Tuning a minibinder against a Streptomycetaceae recombinase domain

The target is a protein from Streptomycetaceae that contains a resolvase/invertase-type recombinase catalytic domain, and the sequence used here may be just one domain of it.

Target sequence: MPPTIPFQVVLYLAKSNSAFPERELRMCESYANTFNWDISLIVVDDETHAKGPEHRPMLQAALQRLLDRRAGAILVPTKATISPIDGEFNEFAERVEKASGFIQIATRR

The binder is a 68-residue miniprotein that starts as: NGIDFEALVRGLEKGELPYVRVQDLVSRMNKKERKEFLKVLRKARKSADPRTRKIINDIIDVLEFLLR

This is the structural model for those sequences.
Amino acid sequence: MPPTIPFQVVLYLAKSNSAFPERELRMCESYANTFNWDISLIVVDDETHAKGPEHRPMLQAALQRLLDRRAGAILVPTKATISPIDGEFNEFAERVEKASGFIQIATRR
Amino acid sequence: NGIDFEALVRGLEKGELPYVRVQDLVSRMNKKERKEFLKVLRKARKSADPRTRKIINDIIDVLEFLLR
């Protein structure tokens, strides 16, 4: 039997100011490595404090990766990366579930 | 004058530029810049080794989605 292909995820990062989220990138990479997940795509949105999930072009690109069946989850450092507003988060999470995926938050010690 | 797209591709080919930084730039490009970068990437893809071609294809996928 051939080796199992690792579970594929899209890593999604968000910027609220001009600083690149280097720490968050490392957290997500470490999280994926712990579970032997393969990060098949990394995308980054800027000015996310001003844009709900439906208006973030890179987040929509991440969702499209799931719709294309090229990844099974969107990996983010925190819930707030998607949205700190429960309604916005839940609405986007439903779209991810309809794409047969899930949102994974990289919460490790 | 704008973004030096050829330099971005050279950085990707040499492994000296993390592609996540390129995706960050793509997120901030306007439509004209994205179209121009797409053309440069498609040209570079033709002669790319397998590692670089995969990276280029991932960036192209995002650009094509954004330009729809």

The site centres on a target strand running from Leu41 to Asp46. Phe20, Glu22, Leu25 and Glu29 flank it on one side, and a helix carrying Pro57, Met58 and Arg65 on the other. The binder meets this surface with its second and fourth helices.

All structures and outcomes here are computed, with changes in binding judged by a model's score rather than by experiment. Each round mutates the template, meaning the best design so far, and is compared with it.

Round 1 makes E16R+D24E, and the modelled interaction gets stronger. The binder's Glu16 has no steady contact, whereas Arg16 forms a salt bridge with target Glu29 and rests on Ile42. At binder position 24, the longer glutamate keeps the salt bridge to target Lys15 and trades contact with Phe20 for Val44, though it lies near the like-charged Asp46. Binder Arg28 also gains a salt bridge to that aspartate. Better charge pairing may help, but neither mutation can be credited alone. Both enter the template.

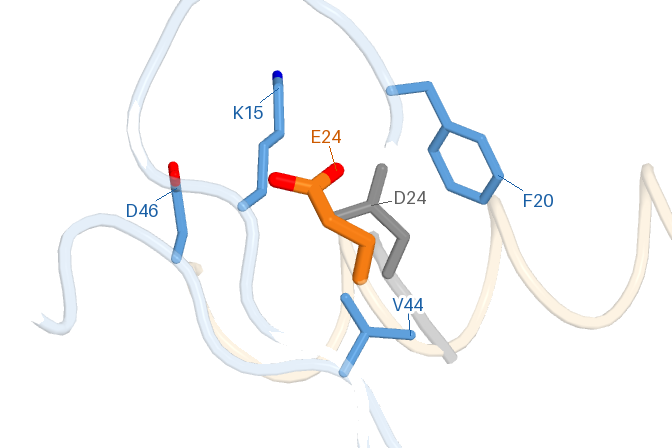
D24E with target Lys15, Phe20, Val44 and Asp46; in all close-ups the old side chain is gray, the new one orange and the target's residues blue. Throughout, dashed lines are the polar contacts of just the one model drawn; only those that persist from model to model count as bonds in the text.

Round 2, Y19V+K54S, is far inferior by the score. In the template, binder Tyr19 lies against target Ile42 and hydrogen-bonds to its backbone, while binder Lys54 only grazes target Ser40. The variant cannot be placed with confidence. Valine lacks both tyrosine's reach and its hydroxyl, making it the likelier culprit, and the pair is dropped.

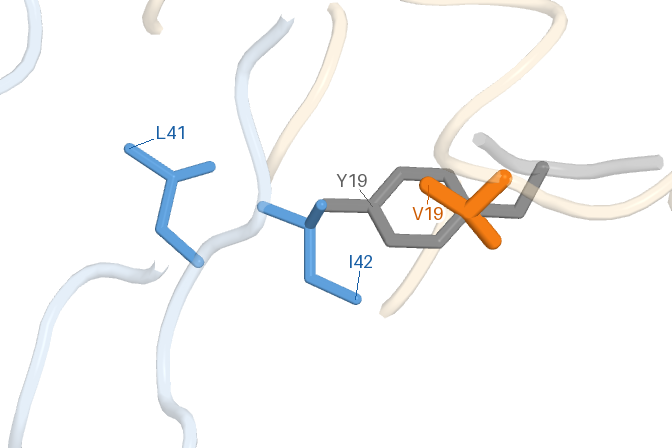
Y19V near target Leu41 and Ile42, with the variant laid onto the earlier design's pose.

With Y19A+E24S in round 3, the modelled interaction weakens. Binder Ala19 loses the hold on target Ile42, and Ser24 keeps Val44 but gives up Lys15. Binder Arg16 also loses its contacts, and a new hydrogen bond from Ser27 to the backbone of target Asp46 does not appear to compensate. The template stays.

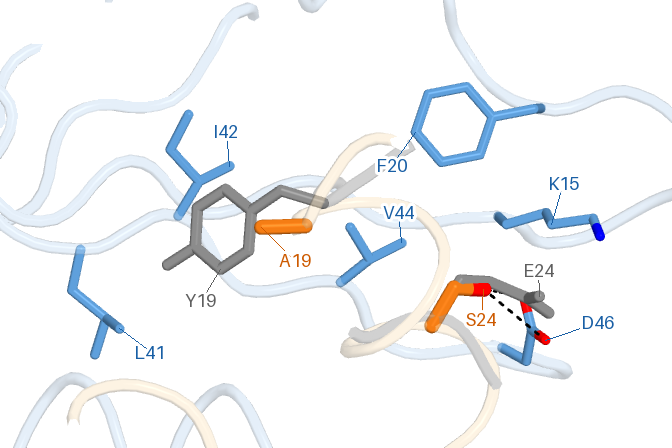
E24S and Y19A with target Lys15, Phe20, Leu41, Ile42, Val44 and Asp46.

Round 4 brings L17G+V20T, which scores far below the template. Binder Leu17 and Val20 normally cover target Phe20, with the valine also touching Leu25 and Ile42. No reliable pose emerges for the variant. Glycine removes a side chain and loosens helices, while threonine brings a hydroxyl into a greasy patch, so either could be responsible.

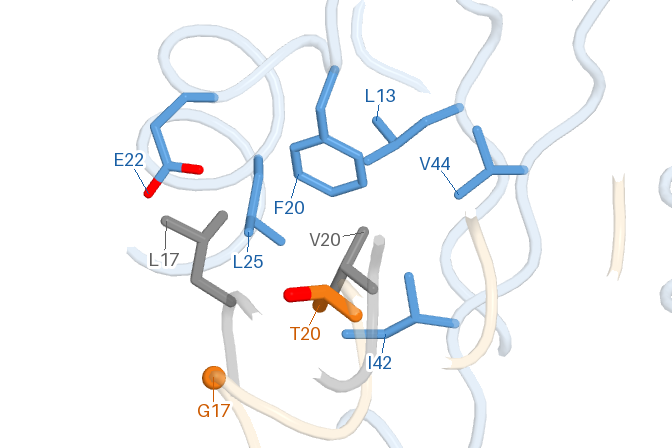
V20T and L17G with target Leu13, Phe20, Glu22, Leu25, Ile42 and Val44.

Round 5 tries L17I+Y19A, and the modelled interaction is much weaker. Binder Ile17 fails to keep leucine's contact with target Phe20, and Ala19 again holds nothing steadily. The same losses at binder Arg16 appear as in round 3, suggesting that Tyr19 helps seat this stretch of helix. Neither mutation is kept.

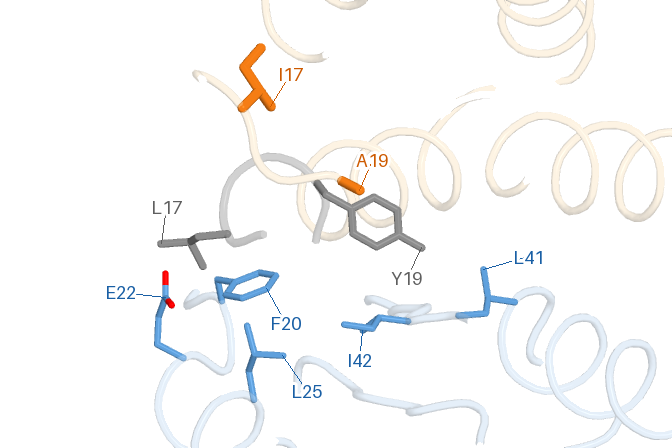
Y19A and L17I with target Phe20, Glu22, Leu25, Leu41 and Ile42.

In round 6, V20I+F65W proves far inferior. Binder Val20 sits in the hydrophobic patch around target Phe20, and binder Phe65 lies across target Gln60, Ala61 and Gln64. Both mutations add bulk, and the model finds no convincing arrangement for the complex. Poor shape fit is plausible, though it cannot be pinned on either position.

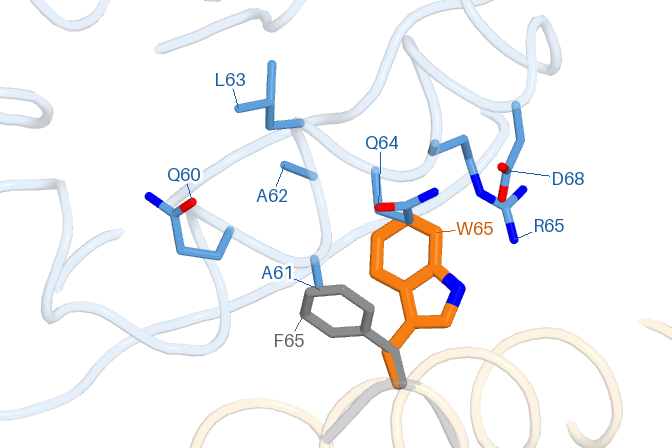
F65W near target Gln60, Ala61, Gln64 and Arg65, with the variant laid onto the earlier design's pose.

Round 7 makes L66W alone, and the modelled interaction weakens sharply. Binder Leu66 rests on target Pro57, but with tryptophan the binder's placement becomes uncertain. Here the cost belongs to one mutation, perhaps because the rigid double ring does not fit where leucine does. Leu66 stays.

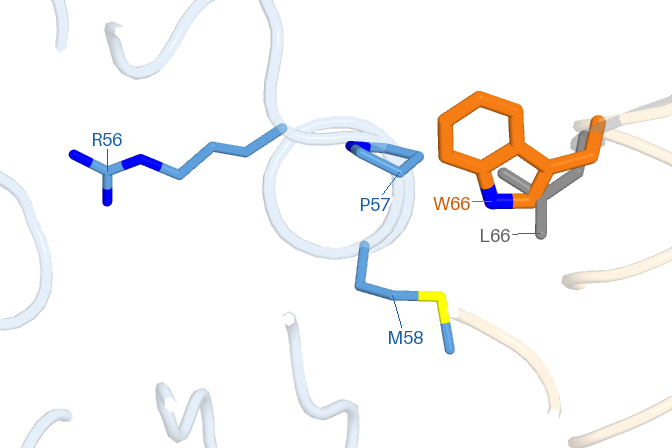
L66W near target Arg56, Pro57 and Met58, with the variant laid onto the earlier design's pose.

V26S+R28M, in round 8, is much inferior by the score. The template's Val26 touches target Met58, and its Arg28 pairs with target Asp46. Serine offers less hydrophobic surface and methionine has no charge, so both interactions are probably compromised. The variant has no dependable pose and is set aside.

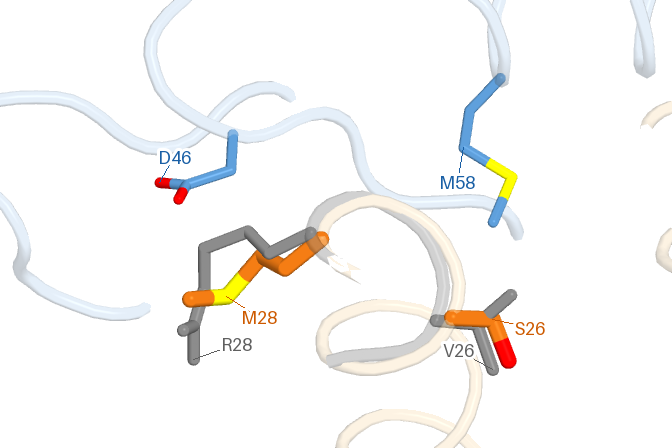
R28M and V26S with target Asp46 and Met58.

Round 9 introduces Y19L+D58G, and the score falls a long way. Leucine cannot supply binder Tyr19's hydrogen bond to target Ile42. Glycine cannot replace binder Asp58, which touches target Leu41 and forms a salt bridge with Arg65. The model no longer docks the binder confidently, perhaps because both helices lose a polar anchor.

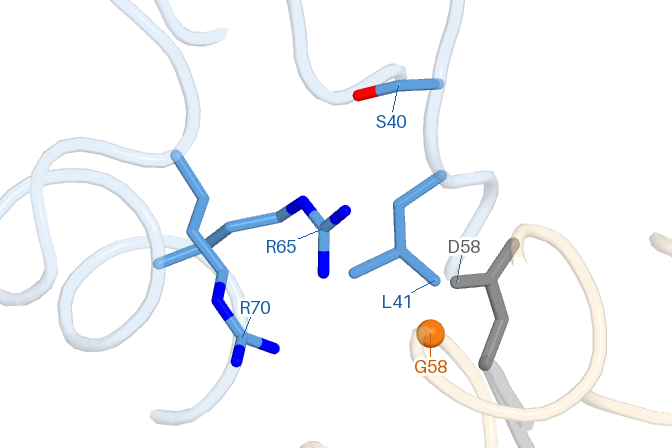
D58G with target Ser40, Leu41, Arg65 and Arg70.

Round 10 makes E24A, which is superior by the score. Binder Ala24 keeps the contact with target Val44, giving up both the salt bridge to Lys15 and the close approach to Asp46. New contacts form between binder Leu17 and target Glu22, Gln23 and Val44, and Ser27 and Asp45. A small, neutral, helix-friendly residue may relieve repulsion and let the helix settle, which would outweigh the lost salt bridge. Ala24 joins the template.

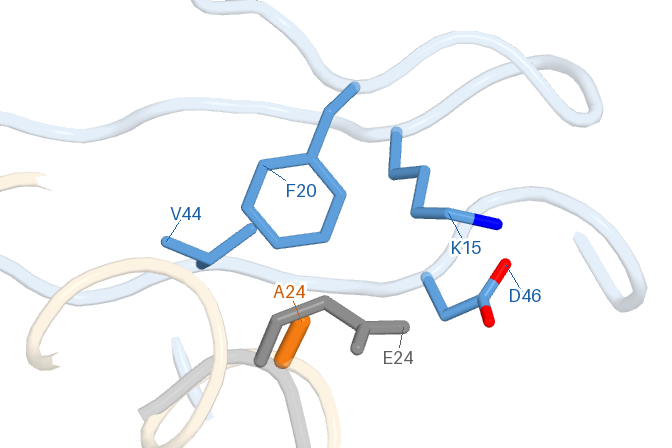
E24A with target Lys15, Phe20, Val44 and Asp46.

Under R28W+D61P in round 11, the modelled interaction becomes far weaker. Binder Arg28 normally pairs with target Asp46, and binder Asp61 with target Arg65 and Arg70. Both charges are removed, and proline is also likely to distort the fourth helix. No trustworthy pose results, and the template is unchanged.

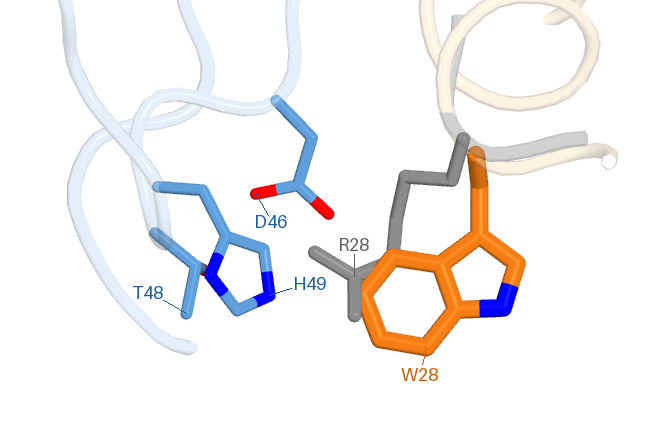
R28W near target Asp46, Thr48 and His49, with the variant laid onto the earlier design's pose.

Round 12, R21Y, is inferior by the score. Binder Tyr21 touches target Phe20 just as the arginine does, so the ring adds no new partner. Meanwhile binder Arg16 loses target Glu29 and Ile42, and Leu17 loses Glu22. The cost may come from a shift of the neighbouring helix turn, and Arg21 is retained.

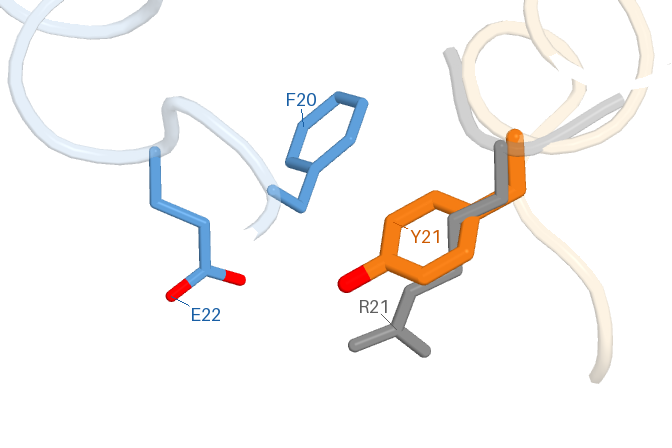
R21Y with target Phe20 and Glu22.

Round 13 tests D58I+F65V, and the modelled interaction weakens greatly. Isoleucine cannot make binder Asp58's salt bridge to target Arg65, and valine is probably too short to span target Gln60, Ala61 and Gln64 as binder Phe65 does. The variant's position on the target is unresolved, and it is discarded.

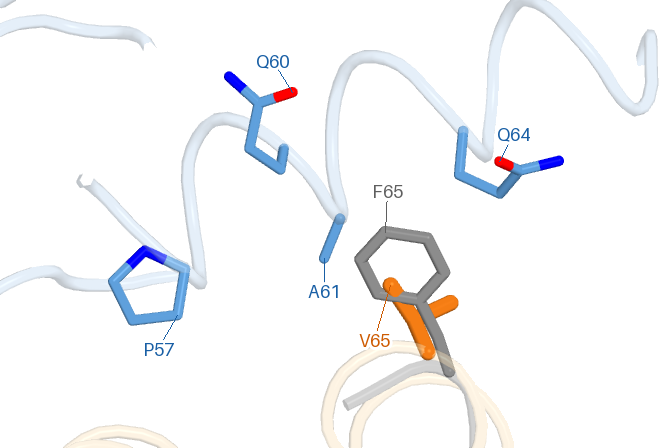
F65V with target Pro57, Gln60, Ala61 and Gln64.

A24E+R68N, in round 14, comes out far inferior. Binder Glu24 regains the salt bridge to target Lys15 and touches Phe20, but again sits near Asp46. Binder Arg28 now approaches the like-charged Lys15, and Arg16 and Leu17 lose contacts. The direction agrees with round 10. Binder position 68, in the terminal loop, has no steady contact before or after, though an indirect effect cannot be excluded. Ala24 and Arg68 remain.

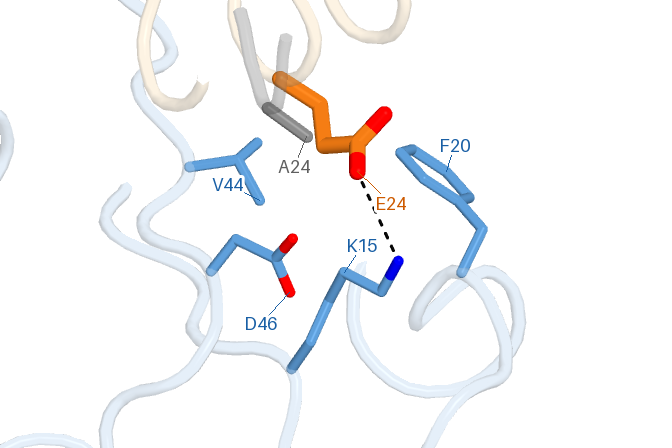
A24E with target Lys15, Phe20, Val44 and Asp46.

Round 15 makes Y19W, and the modelled interaction is far weaker. Binder Trp19 still lies against target Ile42 but loses the backbone hydrogen bond. Binder Arg16 also slips off Ile42, while Ser27 gains a hydrogen bond to target Asp45. This single mutation suggests that an aromatic ring is not enough, and that tyrosine's shape and hydroxyl matter. Tyr19 stays.

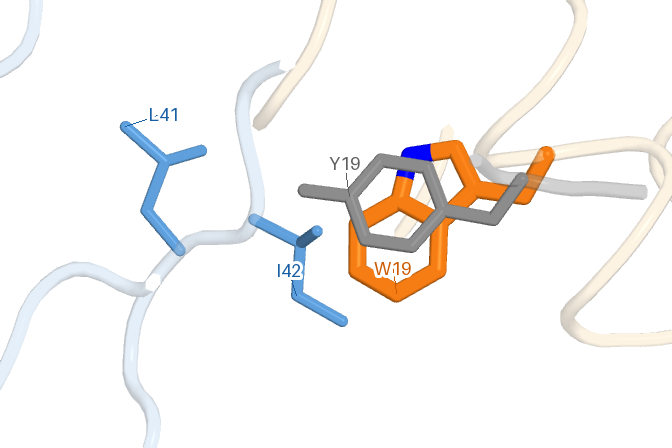
Y19W with target Leu41 and Ile42.

Round 16 brings V20L+Q23M, a superior design by the score. Binder Leu20 keeps target Phe20 and Ile42 and exchanges Leu25 for Val44. Binder Met23 keeps Val44 but gives up glutamine's contact with Met58 and its hydrogen bond to the Ile42 backbone, and Arg16 leaves Ile42. These losses make the gain hard to read from contacts alone, though better hydrophobic cover of Val44 is a reasonable guess. Both mutations are carried forward, with their separate shares unknown.

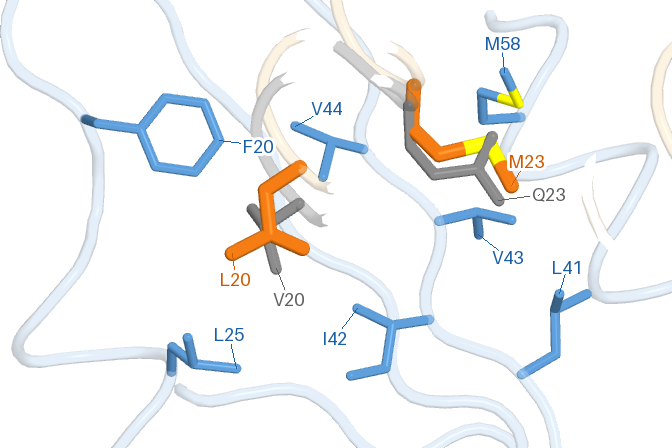
V20L and Q23M with target Phe20, Leu25, Leu41, Ile42, Val43, Val44 and Met58.

Round 17, R16E, leaves the score about level. The binder loses its salt bridge to target Glu29, and Glu16 sits near that like charge while touching Leu25. The bridge therefore seems dispensable in this template, a caution against crediting it for round 1. Arg16 is kept.

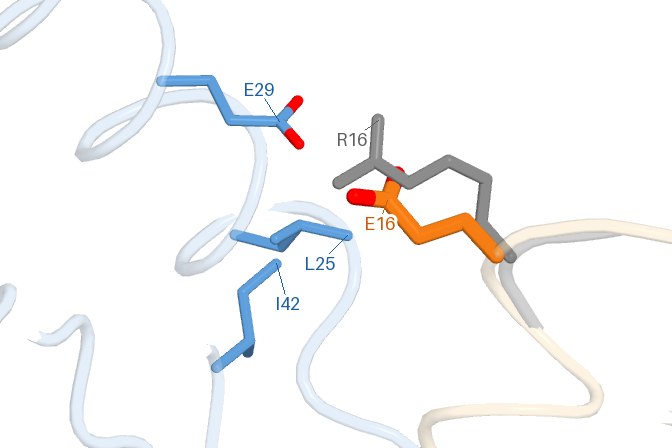
R16E with target Leu25, Glu29 and Ile42.

The best design overall is the one from round 16, which differs from the start by E16R+V20L+Q23M+D24A. It is far superior to the start by the score, and its interface is predicted with confidence.

Final sequence: NGIDFEALVRGLEKGRLPYLRVMALVSRMNKKERKEFLKVLRKARKSADPRTRKIINDIIDVLEFLLR

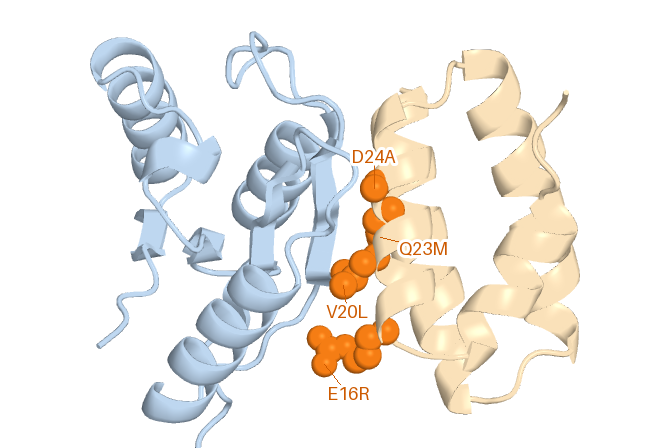
The final complex, with the target in pale blue, the binder in pale orange and the side chains that differ from the start as orange spheres.

The predictions favor a binder whose second helix covers target Phe20, Ile42 and Val44 with hydrophobic side chains and hydrogen-bonds to the strand's backbone. Binder Tyr19 does both at Ile42, and every variant replacing it scores lower. Around it, the favored set is Leu17, Leu20, Met23 and a small, neutral Ala24, with arginine preferred to tyrosine at 21. Position 16 tolerates either charge.

On the target's helix, the favored design places binder Val26 and Val62 on Met58, Leu66 on Pro57 and Phe65 across Ala61. Opposite charges complete the interface: binder Arg28 meets target Asp46 and Glu47, binder Asp58 meets Arg65, and binder Asp61 meets Arg65 and Arg70. Apart from Leu66, these residues are changed only in pairs or not at all, so their individual importance is less certain. The predictions argue against glutamate at binder position 24 and tryptophan at 19 or 66 and, more tentatively, against removing those charges or putting glycine or proline in the contacting helices.